# Reading a nanobody interface on ParE

The target is the plasmid stabilization protein ParE, from Alphaproteobacteria, and the binder is a nanobody.

Target sequence: MQSHDLTLAAEEDLRGIWRYTYETWGFDQAETYFDRIEACCEAVGRKQAQSRALDGLPDGIRIHRCEHHYIVWLDGDRPIIIAILHERMDFMRRLKDRL

Starting nanobody: QVQLVESGGGLVQAGGSLRLSCAASGRTSDTVRIGWFRQAQGKEREFVATIFTSDRDTYYTNSVKGRFTISRDDATNTVYLQMNSLKPEDTAIYYCAAKTNSYNLFKFKPSDFDYWGQGTQVTVSS

The predicted pose of the binder on its target:
Amino acid sequence: MQSHDLTLAAEEDLRGIWRYTYETWGFDQAETYFDRIEACCEAVGRKQAQSRALDGLPDGIRIHRCEHHYIVWLDGDRPIIIAILHERMDFMRRLKDRL
Amino acid sequence: QVQLVESGGGLVQAGGSLRLSCAASGRTSDTVRIGWFRQAQGKEREFVATIFTSDRDTYYTNSVKGRFTISRDDATNTVYLQMNSLKPEDTAIYYCAAKTNSYNLFKFKPSDFDYWGQGTQVTVSS
């Protein structure tokens, strides 16, 4: 049982990451990278990921860098991951419709 | 509650082709993807190809991409694996498998699939 939840938008982010990696580097790389991202998500749910807030985001929103992506979640007893965004994305634009 | 029956295996020379079939029956409406795995003698069962039932997206392991094609006939609930340019290293028992929930859709290990056929032997002679 997962120690966290993902919104539908965060699930779509994961699917996009896997598909892009598959199309770019093939099946083995997509499997490896996806496993790393999932391990970071589990660490978020277990309160074991280092986290920080960002200016301009609502209180209770935390982020953690995992590989080349940021995991963004609403903190709480059971964290809710709302986005998994590439490190070069504009967070404020990408998150405005999810908050 | 889903039954899977493979057919179409056999003996073929290297460079040849085979078409495997997987007929699905039972409570198939919950099936979100169907795929093929294979197990060579002395090796672990490995992923080959899968097709998603809703958007029909397909994914292949590196060693078969470009040679194998997975497809589905919705009218007959049958999934096919067209195997072209066969090599001796493709020799294995081929298994059809089905996943019936959307949780962890991009997990491709045998433990992630809920229902399995009994397998069909493919032997590629050199």

The site is mostly helical. The target's W18, Y22, F27 and F34 form an aromatic surface, accompanied by basic R15 and R19 and acidic E11, D28, E31, D35 and E38. The nanobody approaches with CDR2, CDR3 and part of its framework.

All structures and binding outcomes here come from computation, not measurement. Numbering is sequential along each chain rather than by an antibody scheme. Each candidate makes its substitutions in the nanobody and is compared with the baseline, the best design up to that point.

## S102->R + F108->Y

Does S102->R + F108->Y give better affinity than the starting design has?

Prediction: Yes, better affinity, and this becomes the baseline.

In CDR3, S102 has no lasting contact, whereas arginine forms a salt bridge with target E11, despite the like charge of target R15 nearby. Y108 keeps phenylalanine's contacts with target W18 and F27, gives up E31, and hydrogen-bonds to W18. Either substitution could be responsible, and neighbouring contacts shift too.

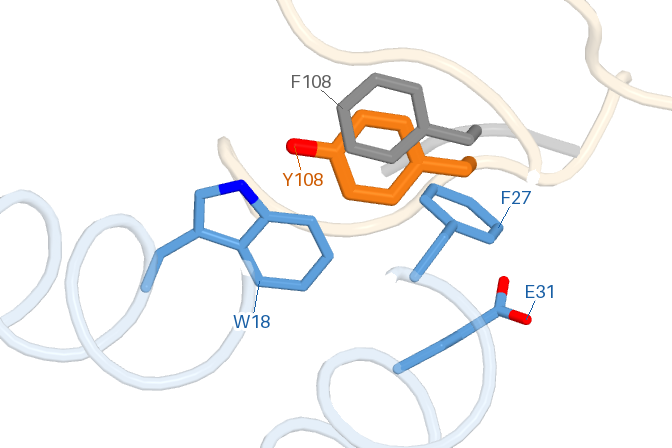
F108->Y beside target W18, F27 and E31, with the old side chain gray, the new one orange and target residues blue. Only one of the repeated predictions is pictured each time, with dashes for its possible hydrogen bonds; some don't hold up in repeat predictions, and the text doesn't count them.

## Y59->D + R102->N

Does Y59->D + R102->N represent an improvement in binding?

Prediction: No, a large regression.

The baseline's Y59, in CDR2, rests against target W18 and Y22, while its R102 pairs with E11. The candidate cannot be placed reliably, so its contacts are unknown. Losing a ring and a complementary charge together plausibly removes too much support.

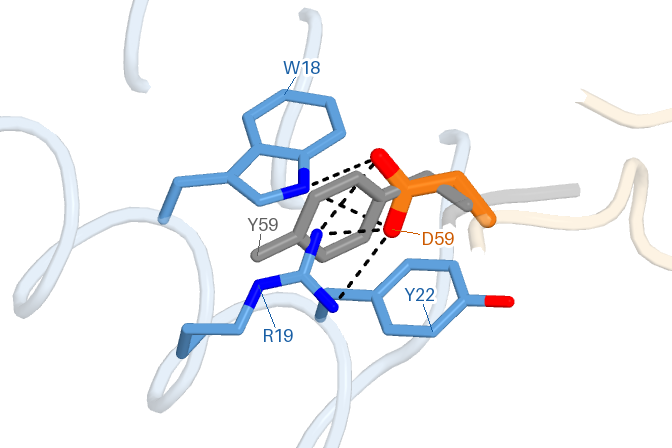
Y59->D with target W18, R19 and Y22.

## R102->N + F106->I

Would R102->N + F106->I be a gain or a loss for binding?

Prediction: A large loss.

Again no trustworthy pose emerges. Besides the charge that meets target E11, the nanobody gives up a CDR3 ring nestled among target L14, R15, W18 and F34. Smaller, branched isoleucine may fill that space poorly.

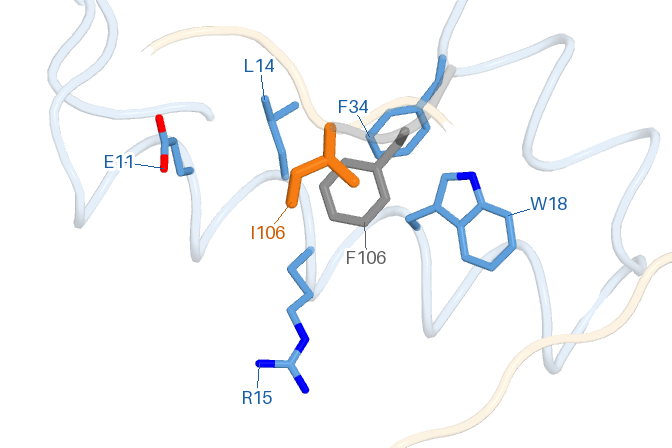
F106->I with target E11, L14, R15, W18 and F34.

## K107->N + D112->T

What's the verdict on K107->N + D112->T?

Prediction: Favourable. Binding improves, and both substitutions carry forward.

In CDR3, K107 bridges to target D35 and leans on E38. Asparagine stays against E38 and hydrogen-bonds to it, while the nanobody's K109 takes over D35. That may be a better division of the acidic surface. Position 112 makes no persistent contact either way, though an indirect effect is possible.

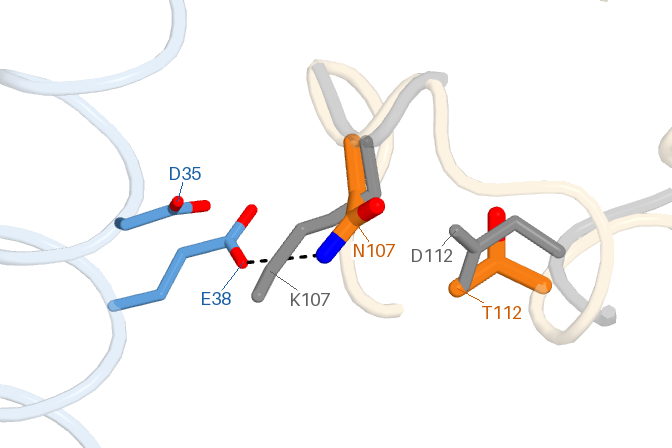
K107->N + D112->T with target D35 and E38.

## Y59->W + Y108->K

Does Y59->W + Y108->K give better affinity than the baseline has?

Prediction: No, much poorer affinity.

The nanobody adopts another pose. W59 lies against target R15, W18 and F34, leaving tyrosine's partner Y22, and K108 loses hold of target W18 and F27. Flexible, charged lysine seems a poor replacement for a ring among aromatics.

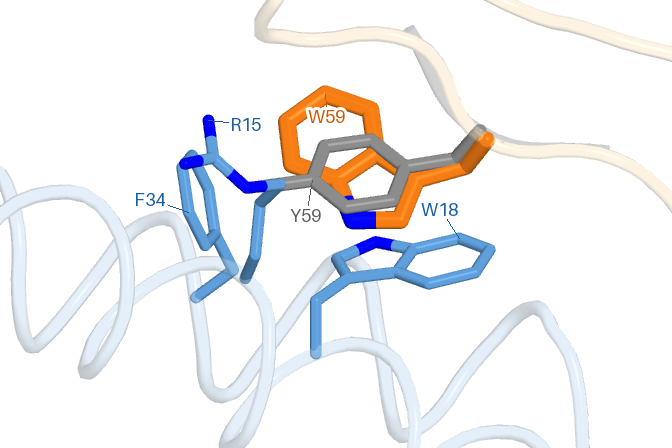
Y59->W with target R15, W18 and F34, the old binder overlaid on the new pose.

## N107->K + Y108->F

Is N107->K + Y108->F an improvement in binding?

Prediction: No, a severe regression.

Both positions revert to their starting residues. F108 still meets target W18 and F27 but lacks the hydrogen bond, and K107 trades its bond to target E38 for a glancing contact with D35. Salt bridges from the nanobody's K109 to target E31 and D35, and from its D55 to target R19, also disappear. Ring contact alone appears insufficient to preserve the surrounding polar network.

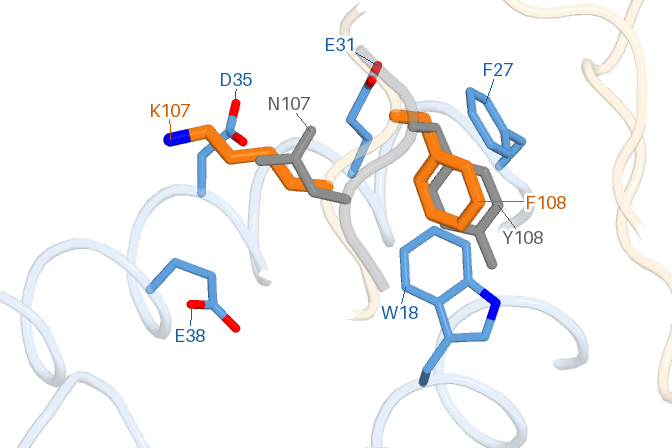
Y108->F + N107->K with target W18, F27, E31, D35 and E38.

## Y59->W + F106->T

Would binding gain or lose from Y59->W + F106->T?

Prediction: It loses heavily.

The modelled placement is too uncertain to read. Both original rings touch target W18, so enlarging one and replacing the other with small, polar threonine probably disrupts the fit around it.

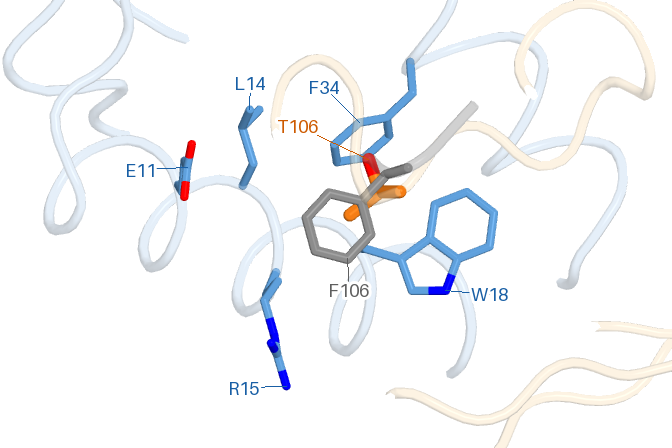
F106->T with target E11, L14, R15, W18 and F34.

## F106->H + Y108->R

What's the verdict on F106->H + Y108->R?

Prediction: Unfavourable, with far weaker binding.

The pose changes. H106 keeps none of phenylalanine's contacts, and R108 leaves target W18 and F27 to graze D35 and E38. Polar replacements appear ill suited to the site's hydrophobic centre, even when one is a ring.

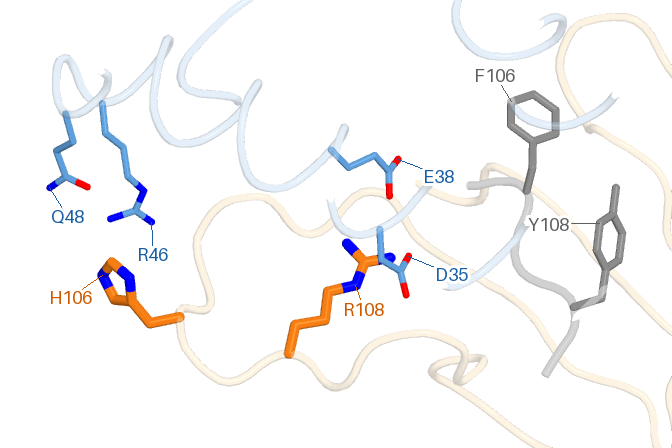
F106->H + Y108->R with target D35, E38, R46 and Q48, the old binder overlaid on the new pose.

## R102->G + Y103->N

Does R102->G + Y103->N offer better affinity than the baseline?

Prediction: No, poorer affinity.

R102 pairs with target E11, and its CDR3 neighbour Y103 lies against target Q2 and H4 while hydrogen-bonding to E42. Neither replacement holds a contact, probably for lack of reach. The nanobody's K109 also loses target E31.

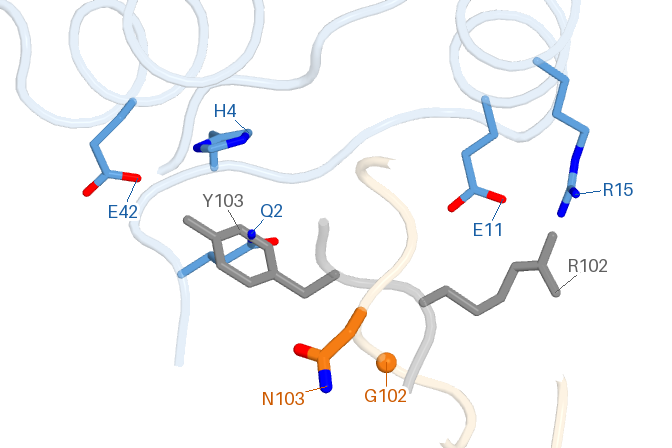
Y103->N + R102->G with target Q2, H4, E11, R15 and E42.

## Y103->F + N107->S

Does the Y103->F + N107->S candidate represent an improvement?

Prediction: No; binding is about the same, and the baseline stays.

F103 retains target Q2 but not H4 or the bond to E42. S107 only brushes target E38. Neither lost hydrogen bond seems essential here, perhaps because water can satisfy such groups at an interface's edge.

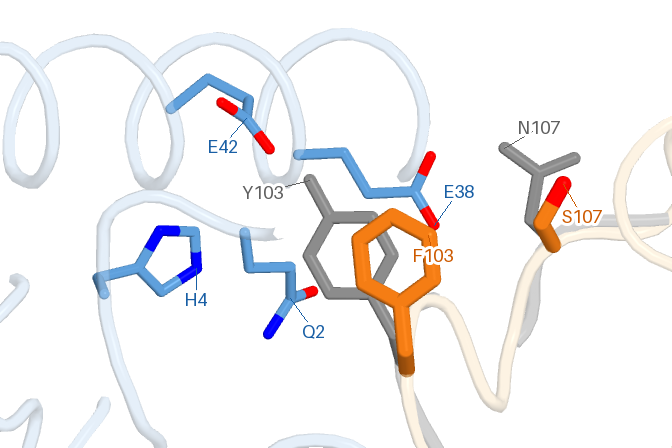
Y103->F + N107->S with target Q2, H4, E38 and E42.

## D55->H + Y108->K

Would D55->H + Y108->K be a gain or a loss?

Prediction: A loss.

In CDR2, D55 bridges to target R15 and R19. The candidate sits differently, with H55 skimming target Q2 and E11 and K108 disengaged. Both candidates carrying K108 change pose, which casts suspicion on the lysine without clearing the histidine.

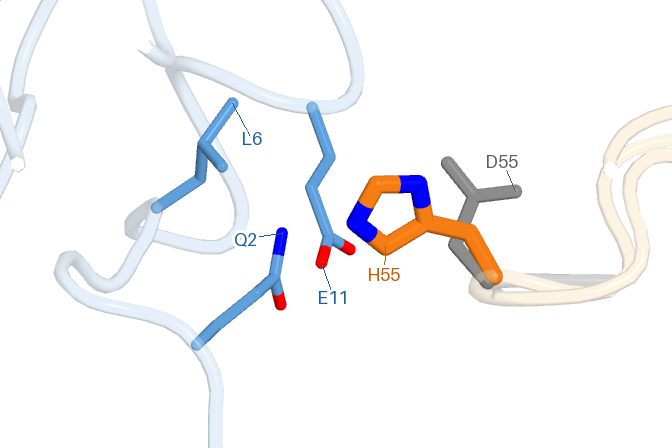
D55->H with target Q2, L6 and E11, the old binder overlaid on the new pose.

## Y59->N + Y108->L

What's the verdict on Y59->N + Y108->L?

Prediction: Unfavourable, with much weaker binding.

N59 still meets target W18 and Y22 and hydrogen-bonds to W18. L108 keeps target W18 and F27 without tyrosine's bond. However, framework N62 loses its bond to the target's F27 backbone, framework K65 leaves target Y22, and CDR3's K109 leaves target E31. Smaller side chains may reach the same partners yet seat the nanobody less well.

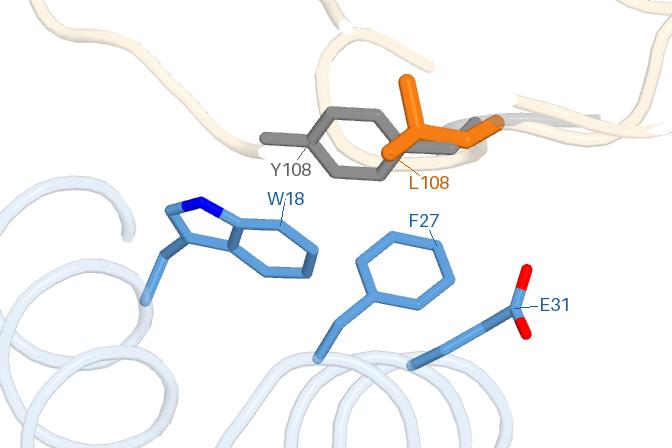
Y108->L with target W18, F27 and E31.

## Y103->H + F113->Y

Does Y103->H + F113->Y bring better affinity than the baseline has?

Prediction: Yes, better affinity, making this the new baseline.

H103 gives up target H4 and E42 but stays against Q2 and hydrogen-bonds to it. A compact polar ring may suit that glutamine. CDR3 position 113 remains without a stable target contact, and its contribution cannot be separated.

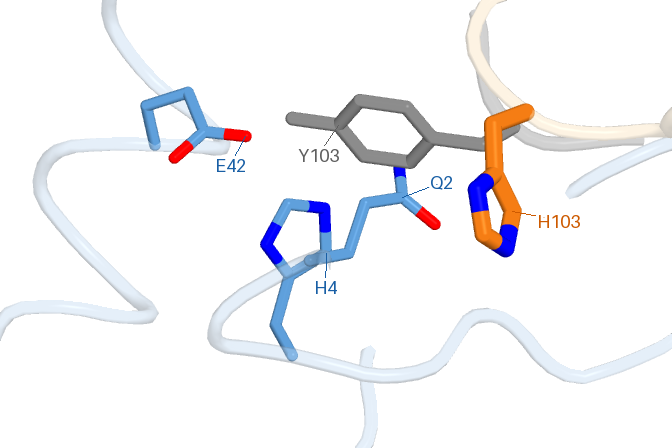
Y103->H with target Q2, H4 and E42.

## H103->N + L105->Y

Is H103->N + L105->Y an improvement in binding?

Prediction: No, a large regression.

N103 scarcely reaches target Q2. In CDR3, L105 rests on target E11, whereas tyrosine turns to Q2 and E38. CDR2 gains contacts with target R15, but the nanobody's R102 loses E11 and its D55 loses R19. The bulkier residue may be displacing the loop.

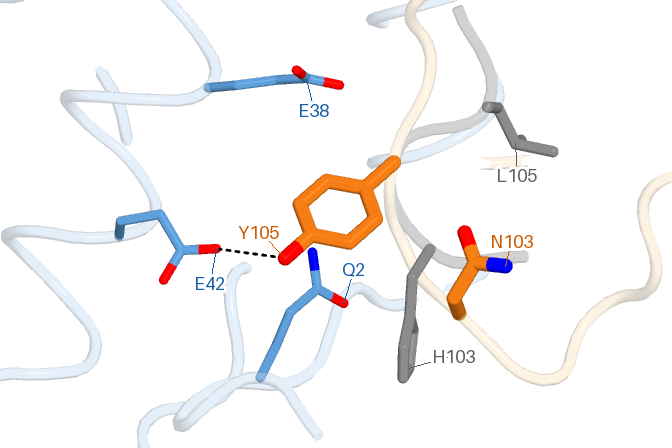
L105->Y + H103->N with target Q2, E38 and E42, the old binder overlaid on the new pose.

## F106->L + Y108->W

Would F106->L + Y108->W be a gain or a loss?

Prediction: A substantial loss.

L106 keeps all of phenylalanine's partners. W108 retains target W18 and F27 and adds E31, but lacks tyrosine's hydrogen bond. The nanobody's D55 and N104 lose target R19 and E38, respectively. These modest changes do not fully explain so large a drop.

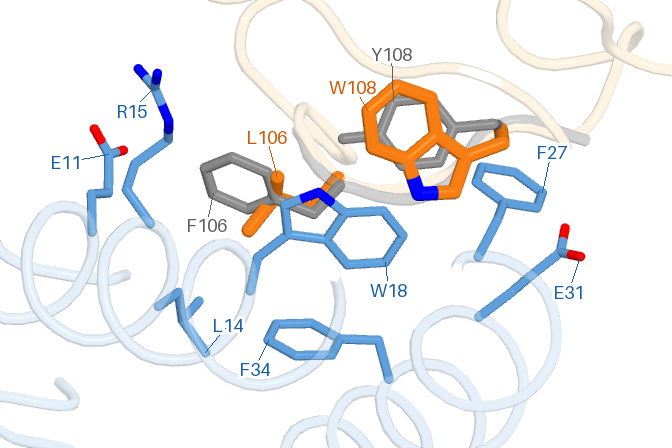
F106->L + Y108->W with target E11, L14, R15, W18, F27, E31 and F34.

## H103->L + F106->W

What's the verdict on H103->L + F106->W?

Prediction: Neutral. Binding is essentially unchanged, so the baseline stands.

L103 touches target Q2 without a hydrogen bond, and neighbouring L105 loses target E11. W106 preserves contact with target L14, R15, W18 and F34. This patch apparently accepts a larger hydrophobic ring, although the substitutions could offset each other.

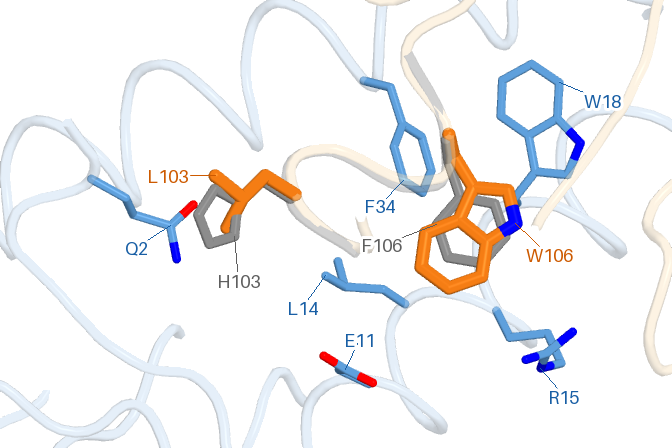
F106->W + H103->L with target Q2, E11, L14, R15, W18 and F34.

## R33->K + D55->T

Does R33->K + D55->T give better affinity than the baseline has?

Prediction: Yes, better affinity, and both substitutions are kept.

T55 simply rests against target R15, replacing aspartate's salt bridges to R15 and R19. Position 33, in CDR1, has no regular target contact before or after. The contacts do not explain the gain, though exposed salt bridges often contribute little once the cost of shedding water is paid.

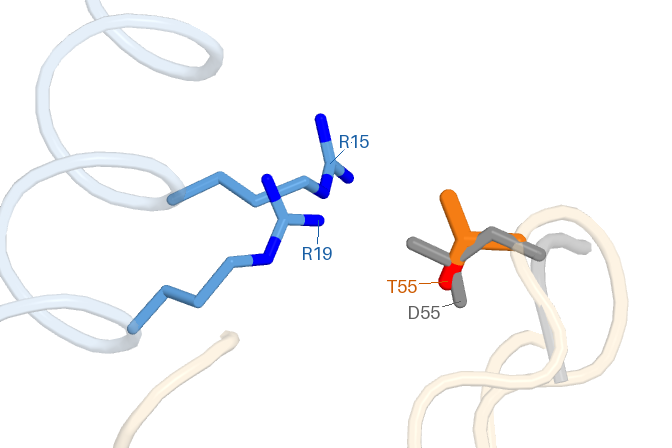
D55->T with target R15 and R19.

## Y59->D + N107->D

Does Y59->D + N107->D represent an improvement in binding?

Prediction: No, a severe regression.

D59 stays beside target W18 and Y22, adding a hydrogen bond to W18 and a salt bridge to R19. D107 lets go of target E38, plausibly through charge repulsion, and the nanobody's K109 loses target E31. The new polar contacts apparently cannot repay these losses and the missing ring.

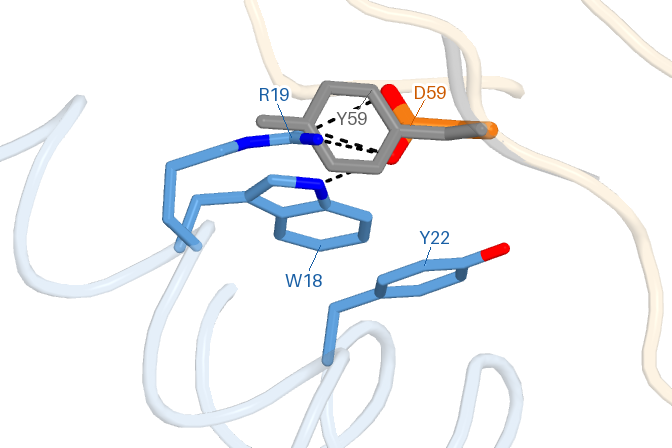
Y59->D with target W18, R19 and Y22.

## The resulting design

The best design carries R33->K + D55->T + S102->R + Y103->H + K107->N + F108->Y + D112->T + F113->Y. It is predicted to bind far better than the start, with a confidently modelled interface.

Final nanobody: QVQLVESGGGLVQAGGSLRLSCAASGRTSDTVKIGWFRQAQGKEREFVATIFTSTRDTYYTNSVKGRFTISRDDATNTVYLQMNSLKPEDTAIYYCAAKTNRHNLFNYKPSTYDYWGQGTQVTVSS

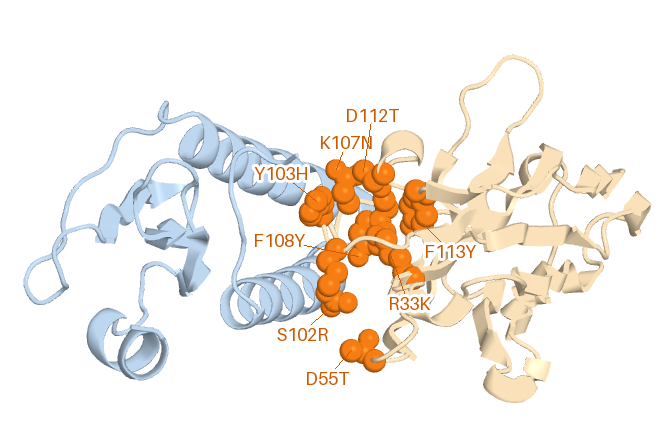
The final complex, with the target pale blue, the binder pale orange and side chains that differ from the start as orange spheres.

## What ParE wants from a binder

Because substitutions come in pairs, preferences at single positions remain inferences. Above all, the predictions favor aromatic side chains around target W18: tyrosine at binder position 59, phenylalanine or tryptophan at 106, and tyrosine, with its hydrogen bond, at 108. Framework F47, Y60, N62 and K65 support these by meeting target Y22, F27 and D28.

Around that centre, they favor the binder's R102 and L105 against target E11, its K109 against E31 and D35, and its D57 against R19. Position 107 suits a small, neutral polar residue, and 55 accepts threonine. Position 103 is more permissive, taking histidine, tyrosine, phenylalanine or leucine beside target Q2.

The predictions discourage small or charged replacements for the central rings, asparagine at 103, added bulk at 105, charge at 107, and giving up the arginine at 102.